Designing a binder for the helix and strand face of bS6m

The target is small ribosomal subunit protein bS6m from Candida, a component of the mitochondrial ribosome. The site poses a mixed chemical problem. One part is a helix with small residues, a leucine and several lysines; beside it run strands where isoleucines sit next to an arginine and an aspartate. A binder must cover the greasy patches while giving the charged groups suitable partners. The binder here is a small protein of 80 residues, changed by one or two edits at a time, each time starting from the best design so far, the current lead. Both the structures and the effects described below are computed predictions, judged at the binding interface; nothing has been measured, and whether any of these designs really binds is unknown.

Target sequence: MYYELFAIARITDPLNTAKEATKIASTVGKLILNNRGIIRDITSLGAKPLPQIISKEQERHFQGYHFIIGFDSSPNVQTQLLRTLRRDPRILRSSIMKHDLTHNLNPGTTIEQALRATK

Starting binder sequence: DRILREAKEKFYERSQKLFDKFEEKGAEDLPMDFLPEYSKAWSEFEERVETKDPKERKEAAEALNEILDENDERILERLQ

Modelled complex:
Amino acid sequence: MYYELFAIARITDPLNTAKEATKIASTVGKLILNNRGIIRDITSLGAKPLPQIISKEQERHFQGYHFIIGFDSSPNVQTQLLRTLRRDPRILRSSIMKHDLTHNLNPGTTIEQALRATK
Amino acid sequence: DRILREAKEKFYERSQKLFDKFEEKGAEDLPMDFLPEYSKAWSEFEERVETKDPKERKEAAEALNEILDENDERILERLQ
């Protein structure tokens, strides 16, 4: 089945905003490959304002590094991936959408939907 | 069937090496140019294997192996 992961990574170095996202994407890619999945595409959307400001004592998160990974896997692998991502403190937000390729007369990808949401 | 199995194993090995090499070099960009090429090569391999013709299957495995080897060379050049 085809899925798209949308993720927002914490920015820990303002001069290298992709630092954490690169590490996360590599971990994700290897997990999918270790479970006989296929990586179809990675789309980097870059550092963007968060849809909601996340505040912690002495720290506020106003932006995060947004990216999308398109992949094929079993539903079990997709579930395992999401569990792993939710436990990672470097990830501010993650979600996975299943794509139904049988509806693709006017396809909306997770990438296109994320861009349209404009948040 | 050994030929198909070996080609599949090489694909997964090279795909994981792709991520390893970009991490090792500290590249900020992920291997975005190479991932679509690996995806396309895999899709073409799967399509040709569906024919069930032993000659076509052997040629499909050889084509996949060639693309993986060519991309290994391109990756080394990019990361120098």

In the starting design, the binder's first helix supplies Phe11, Tyr12, Ser15, Gln16 and Phe19, which cover target residues from Ser26 to Ile42, among them Leu33 and Ile38. Its acids Glu9, Asp20 and Glu23 pair with the target's Arg36 and Lys30. A loop brings Leu30 and Met32 to Ile42, and the second helix sets Leu35 against Ile39 and Ile42, with Ser39 and Ser43 at Arg40. This is the first current lead.

The first design carries two edits, glutamate 23 to arginine in helix 1 and leucine 35 to methionine in helix 2. Computed binding goes down sharply, and the lead stays as it was. Glu23 had hydrogen-bonded to the target's Ser26 and formed a salt bridge with Lys30, while Leu35 covered Ile39 and Ile42. The model no longer settles on a trustworthy arrangement, so no new contacts can be read. Arginine probably repels Lys30, but the methionine was not tested apart from it.

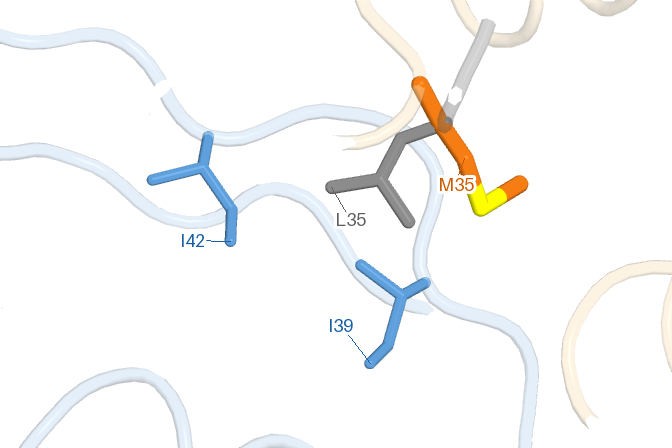
Close-up of leucine 35 to methionine, with the old side chain in gray, the new one in orange and the target's Ile39 and Ile42 in blue. Only one of the repeated predictions is pictured each time, with dashes for its possible hydrogen bonds; the text goes by what most predictions agree on, which may be fewer bonds.

Two edits in helix 1 come together here: phenylalanine 11 to tyrosine and phenylalanine 19 to asparagine. The pair is expected to reduce affinity strongly, and the lead is kept. Phe11 had rested on the target's Ile38, and Phe19 had filled a broad patch made by Ser26, Gly29, Lys30, Leu33, Ile39 and Ile42. The predicted complex becomes unreliable. A small polar asparagine likely cannot replace a large ring in that greasy patch, though the two edits are not separated.

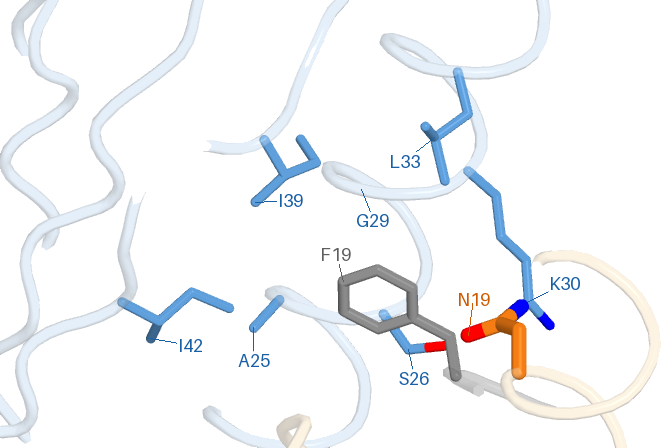
Close-up of phenylalanine 19 to asparagine, laid onto the earlier design's pose, with the target's Ala25, Ser26, Gly29, Lys30, Leu33, Ile39 and Ile42.

This design changes tyrosine 12 to glutamate in helix 1 and leucine 30 to isoleucine in the loop. Computed binding falls a long way; the lead does not change. Tyr12 had lain against the target's Leu33, Arg36 and Ile38, with its side chain hydrogen-bonded to the backbone of Arg36. Leu30 had touched Thr22, Ala25 and Ile42. No dependable new interface is predicted. Glutamate could in principle attract Arg36, but it perhaps gives up too much greasy surface; the share due to isoleucine is unknown.

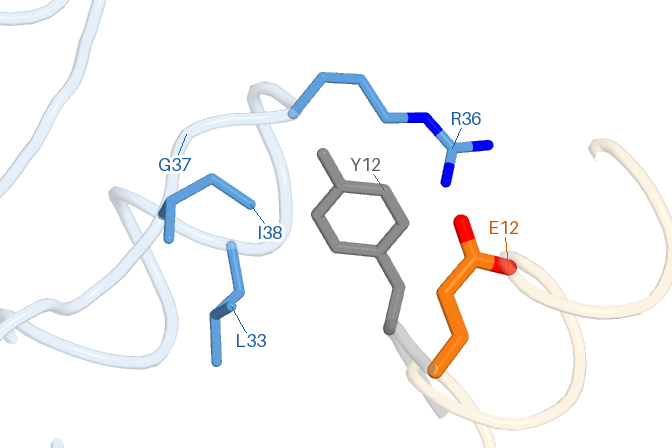
Close-up of tyrosine 12 to glutamate, laid onto the earlier design's pose, with the target's Leu33, Arg36, Gly37 and Ile38.

A single edit follows, glutamate 44 to alanine in helix 2. It is expected to reduce affinity, plainly but not drastically, and the lead remains. Neither the glutamate nor the alanine holds a steady contact with the target, so the contacts do not explain the drop.

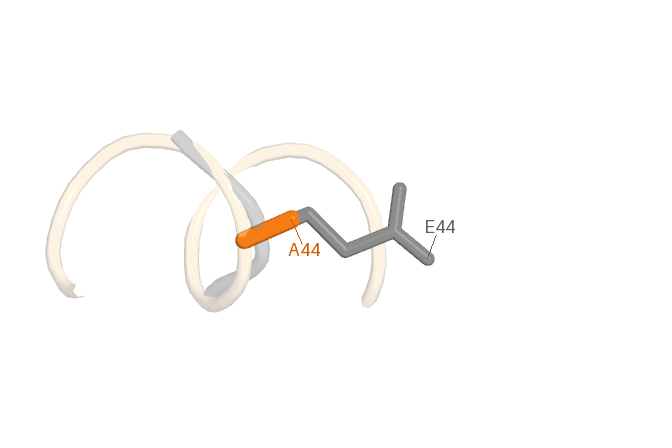
Close-up of glutamate 44 to alanine, with no target residue close enough to be drawn.

Two edits are made at once, tyrosine 12 to asparagine and leucine 35 to arginine. Computed binding goes down plainly, and the lead is retained. Asn12 still touches the target's Leu33 and hydrogen-bonds to the backbone of Leu33 and Gly37, but it loses its contacts with Arg36 and Ile38. Arg35 only grazes Arg40 and Asp41, where leucine had covered Ile39 and Ile42. The whole pose shifts: the binder's Lys8 and Phe34 pick up isoleucine contacts, while Ser39 loses its hydrogen bonds to Arg40. Putting a charge in place of leucine beside isoleucines is a likely part of the cost, but the pair cannot be split.

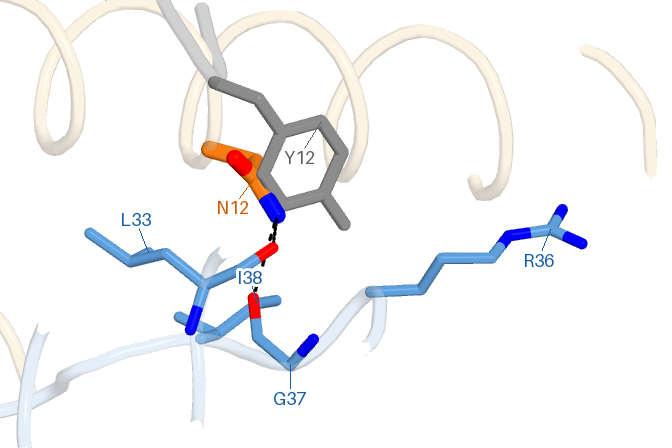
Close-up of tyrosine 12 to asparagine, with the target's Leu33, Arg36, Gly37 and Ile38.

The edit here is serine 15 to leucine, in helix 1. Computed binding drops heavily, and the lead stands. Ser15 had sat against the target's Leu33, a neighbour that leucine might seem to suit. Instead the model finds no arrangement it can trust. Because this edit stands alone, the loss belongs to it; the larger side chain may simply not fit where serine did.

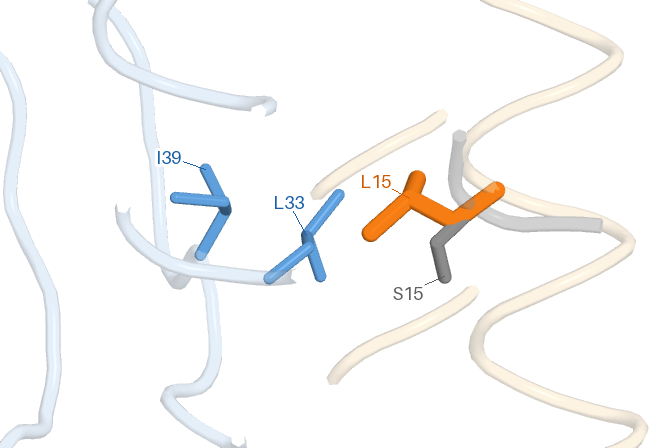
Close-up of serine 15 to leucine, laid onto the earlier design's pose, with the target's Leu33 and Ile39.

Tyrosine 12 to alanine and methionine 32 to phenylalanine are combined in this design. The result is expected to reduce affinity severely, so the lead is unchanged. Tyr12 had covered Leu33, Arg36 and Ile38 of the target, and Met32, in the loop, had touched Ile42. The new contacts cannot be read with confidence. Alanine is too small to cover what tyrosine covered, which may matter here, but the phenylalanine is not judged on its own.

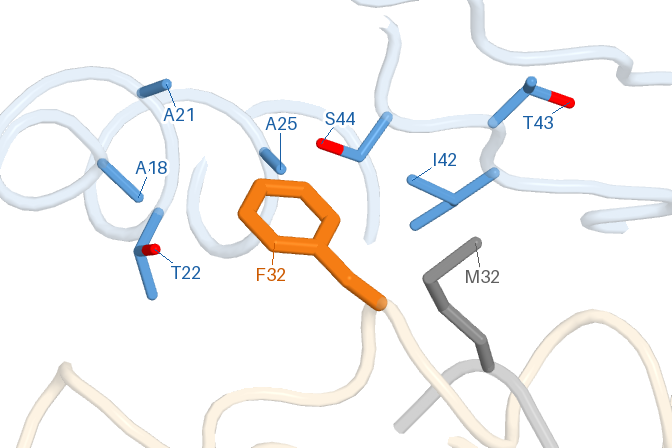
Close-up of methionine 32 to phenylalanine, with the target's Ala18, Ala21, Thr22, Ala25, Ile42, Thr43 and Ser44.

Now tyrosine 12 becomes phenylalanine and serine 39, in helix 2, becomes arginine. Computed binding goes down by a large margin; the lead holds. Ser39 had touched the target's Arg40 and hydrogen-bonded to it through both side chain and backbone. The predicted pose is again too uncertain to interpret. Arginine facing Arg40 sets two positive charges near each other, a plausible source of trouble, while phenylalanine 12 at least keeps the ring.

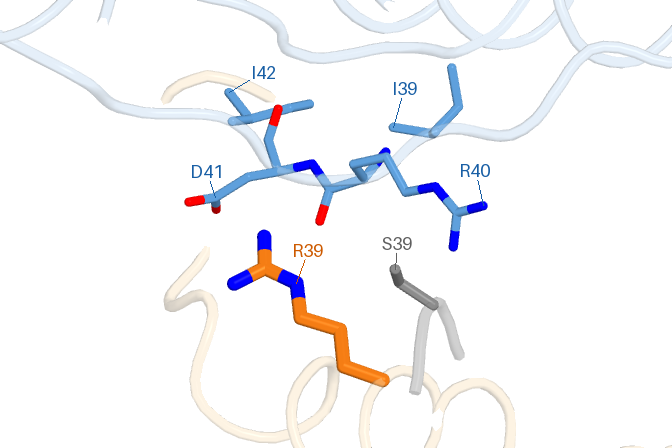
Close-up of serine 39 to arginine, laid onto the earlier design's pose, with the target's Ile39, Arg40, Asp41 and Ile42.

Serine 43 to asparagine is a lone edit in helix 2. It is expected to reduce affinity greatly, and the lead stays in place. Ser43 had hydrogen-bonded to the target's Arg40; with asparagine, no credible contact can be assigned. Since asparagine is also polar, its greater size is the likelier problem.

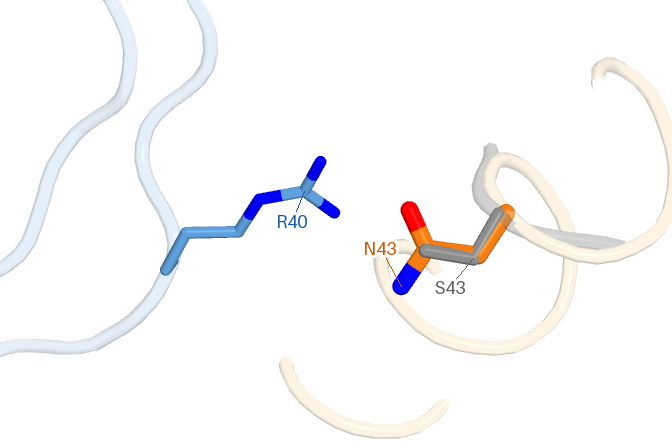
Close-up of serine 43 to asparagine, laid onto the earlier design's pose, with the target's Arg40.

Leucine 35 to isoleucine is tried alone. Computed binding goes up, and this design becomes the current lead. Isoleucine keeps leucine's contacts with the target's Ile39 and Ile42 and adds one with Asp41. The side chain remains greasy and of the same size, so the gain probably comes from how its different shape fits.

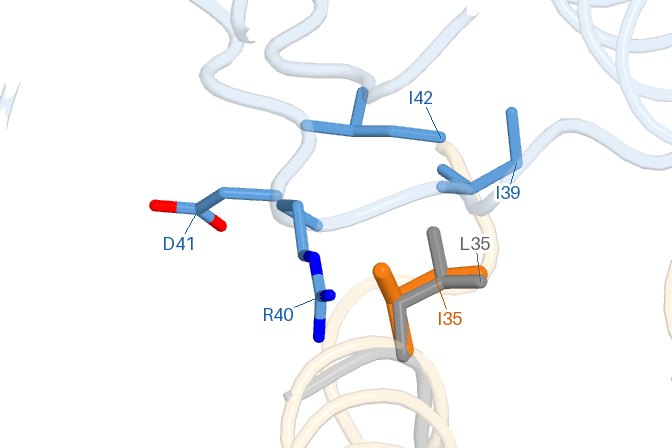
Close-up of leucine 35 to isoleucine, with the target's Ile39, Arg40, Asp41 and Ile42.

On this new lead, glutamate 23 changes to methionine and methionine 32 to aspartate. Computed binding goes down, and the lead with Ile35 is kept. Met23 touches the target's Ala25 and Ser26 but cannot form the salt bridge with Lys30. Asp32 makes only slight contact with Ile42, Thr43 and Ser44. The pose moves: Asp29 and Leu30 gain contacts with Tyr65, while Tyr12 and Ser15 lose theirs with Leu33. Losing the negative charge near Lys30 probably hurts, though the edits share the blame.

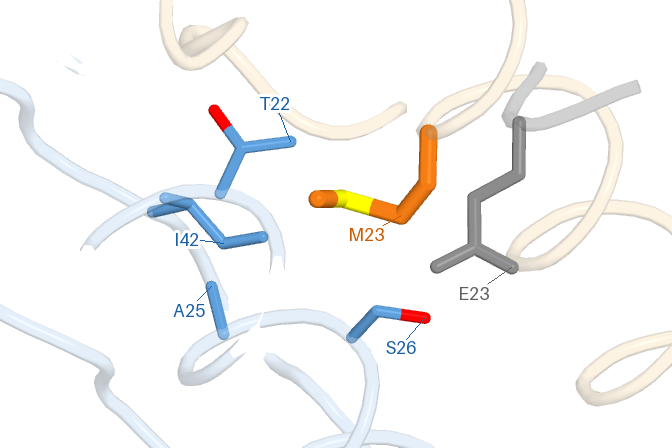
Close-up of glutamate 23 to methionine, with the old binder laid onto the new pose and the target's Thr22, Ala25, Ser26 and Ile42.

Tyrosine 12 to serine and serine 39 to alanine are made together. The pair is expected to reduce affinity strongly, leaving the lead as before. Serine lacks the ring that covered the target's Leu33, Arg36 and Ile38, and alanine lacks the hydroxyl that bonded to Arg40. No reliable interface is modelled. The missing ring is a reasonable suspect, but not an isolated one.

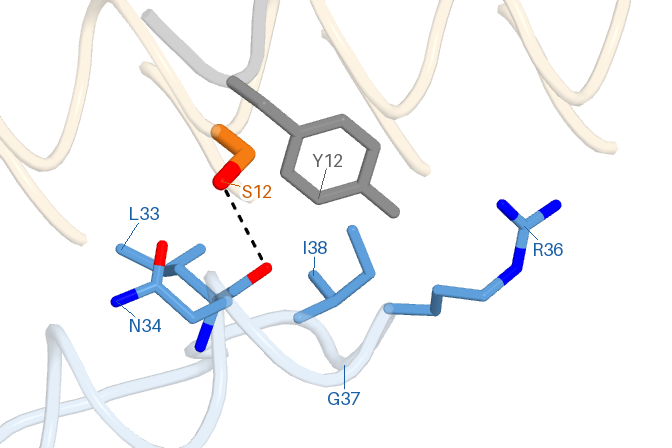
Close-up of tyrosine 12 to serine, with the target's Leu33, Asn34, Arg36, Gly37 and Ile38.

Here glutamate 23 becomes threonine and isoleucine 35 becomes valine. Computed binding falls sharply; the lead is not replaced. Threonine has no charge to offer the target's Lys30, and valine is slightly smaller than the isoleucine that met Ile39, Asp41 and Ile42. The model gives no firm pose. The lost charge may weigh more than the small trim in size, but this design cannot settle it.

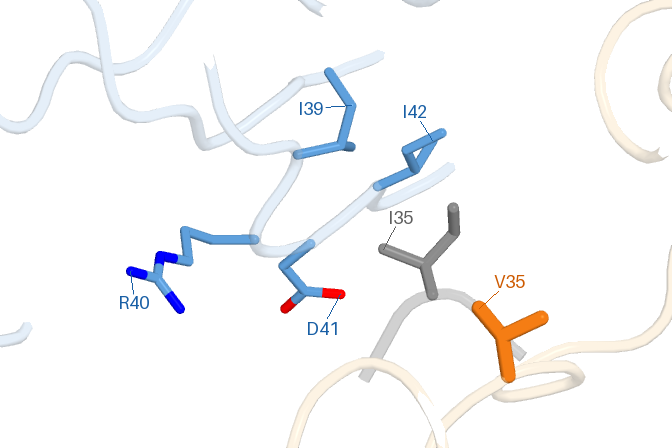
Close-up of isoleucine 35 to valine, laid onto the earlier design's pose, with the target's Ile39, Arg40, Asp41 and Ile42.

Serine 43 to asparagine returns, this time beside Ile35. It is again expected to reduce affinity by a large amount, and the lead carries on. The hydrogen bond from Ser43 to the target's Arg40 has no dependable replacement. The same answer in two backgrounds suggests that the position tolerates asparagine's size poorly.

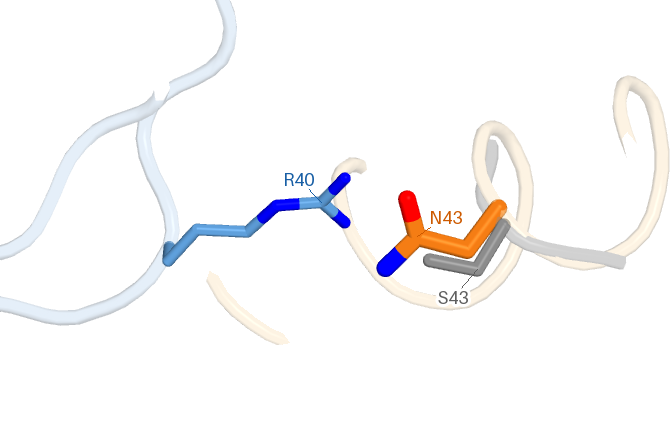
Close-up of serine 43 to asparagine, laid onto the earlier design's pose, with the target's Arg40.

Glutamate 46 to aspartate, near the end of the contact surface in helix 2, is a lone edit that keeps the charge. Computed binding nevertheless drops greatly, and the lead remains. Glu46 had made only a light contact with the target's Arg40; Asp46 makes no steady one. Ser39 also loses its hydrogen bonds to Arg40, and Ile35 its contact with Asp41. The shorter acid perhaps reaches Arg40 less well, although so light a contact hardly accounts for so large a drop.

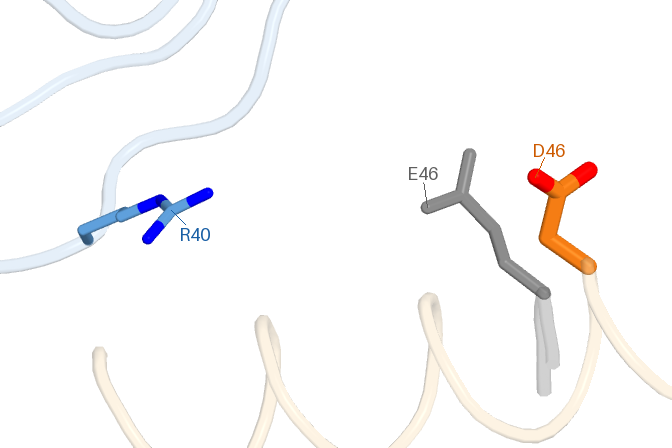
Close-up of glutamate 46 to aspartate, with the target's Arg40.

Glutamate 23 to arginine is combined with serine 39 to glutamate. Computed binding goes down steeply, and the lead is untouched. Glu39 might look like a natural partner for the target's Arg40, yet no trustworthy pose appears. Arg23, placed near Lys30, again probably brings repulsion where there was attraction, so the merit of Glu39 remains unknown.

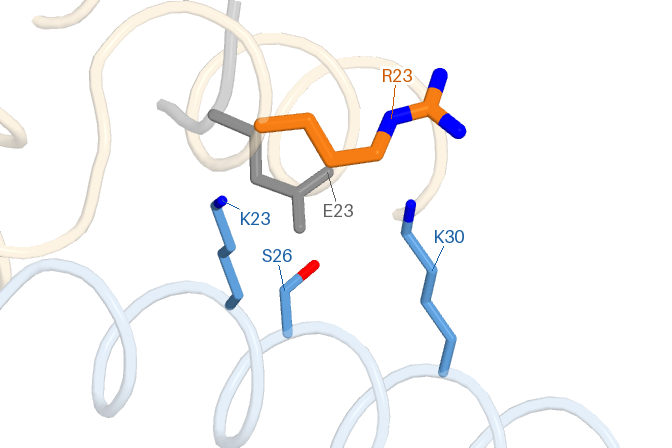
Close-up of glutamate 23 to arginine, laid onto the earlier design's pose, with the target's Lys23, Ser26 and Lys30.

Tyrosine 12 to phenylalanine is now made alone. Computed binding stays about level, and the lead is not changed. Phe12 keeps all the contacts with the target's Leu33, Arg36 and Ile38 but gives up the hydrogen bond to the backbone of Arg36; Gln16 also loses its bond to Asn34. The ring therefore seems to matter more than the hydroxyl.

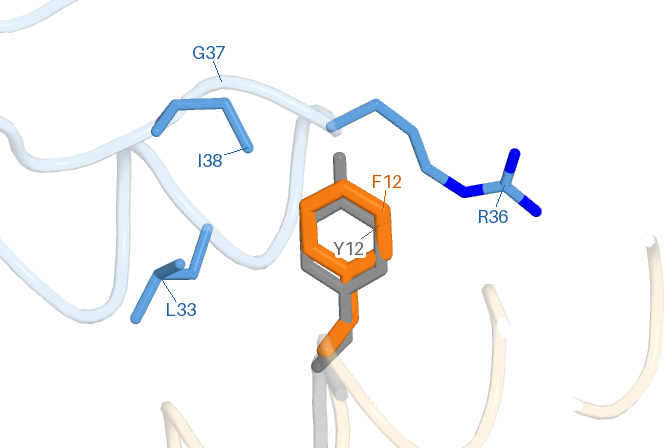
Close-up of tyrosine 12 to phenylalanine, with the target's Leu33, Arg36, Gly37 and Ile38.

Glutamine 16 to leucine, in helix 1, and methionine 32 to phenylalanine, in the loop, are made together. The pair is expected to enhance affinity, and this design becomes the current lead. Leu16 gives up glutamine's hydrogen bond to the target's Asn34 but lies against Lys30, Leu33 and Asn34. Phe32 reaches Thr22, Ala25, Ser26 and Ile42, where methionine had met Ile42 and Thr43. Nearby, the backbones of Gly26 and Ala27 gain hydrogen bonds to Asn16 and Ala18, while Ser39 loses its bonds to Arg40. More greasy contact is a likely reason for the gain, which the two edits share.

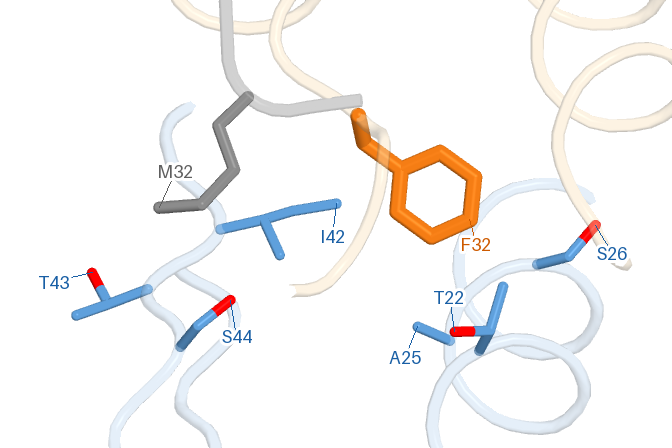
Close-up of methionine 32 to phenylalanine, with the target's Thr22, Ala25, Ser26, Ile42, Thr43 and Ser44.

Leucine 30 to glutamine is a single edit in the loop. Computed binding goes down, and the lead is kept. Leu30 had sat among the target's Ala21, Thr22, Ile42, Tyr65 and Phe67, with its backbone hydrogen-bonded to Ser44. Gln30 holds no steady contact, and the backbone bonds of Gly26, Ala27 and Glu28 to the target go as well. A polar side chain probably suits this greasy pocket poorly.

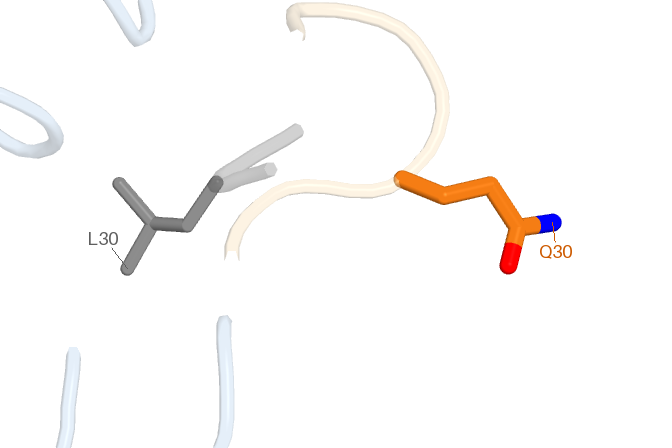
Close-up of leucine 30 to glutamine, with the old binder laid onto the new pose and no target residue close enough to be drawn.

The best design overall is therefore the one carrying Ile35, Leu16 and Phe32, and its computed binding is far above that of the starting design.

Final binder sequence: DRILREAKEKFYERSLKLFDKFEEKGAEDLPFDFIPEYSKAWSEFEERVETKDPKERKEAAEALNEILDENDERILERLQ

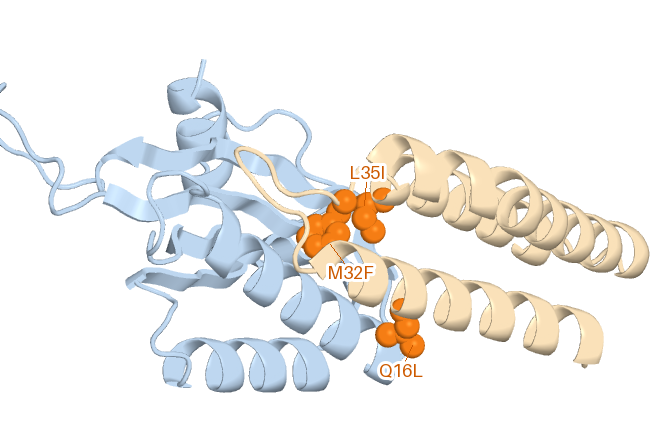
The whole final complex, with the target in pale blue, the binder in pale orange and the side chains that differ from the start as orange spheres.

What does this target want from a binder? The predictions favor greasy side chains over its leucine and isoleucines. At position 12 an aromatic ring serves well, and tyrosine and phenylalanine score about alike; the smaller or charged replacements all lose, though always alongside another edit. Phe19 covers the widest patch, and its one replacement, also paired, fares badly. Position 30 favors leucine over glutamine. Position 35 favors isoleucine over leucine, while methionine, arginine and valine appear only in losing pairs. Leucine at 16 and phenylalanine at 32 help as a pair, with their separate shares unknown.

The charged groups want partners of opposite sign. Glu9 pairs with the target's Arg36, and Asp20 and Glu23 with Lys30; every design that replaces Glu23 loses, again only in company. At Arg40, keep Ser43 and Glu46, since asparagine and aspartate each cost a great deal on their own. Serine at 39 is the safer choice, though no replacement there was tested alone. Avoid enlarging Ser15, placing positive charge near Lys30 or Arg40, and putting polar groups where the loop meets Ile42, Tyr65 and Phe67. Finally, treat even quiet positions with care: Glu44 touches nothing steadily, yet replacing it lowers computed binding for reasons the contacts do not show.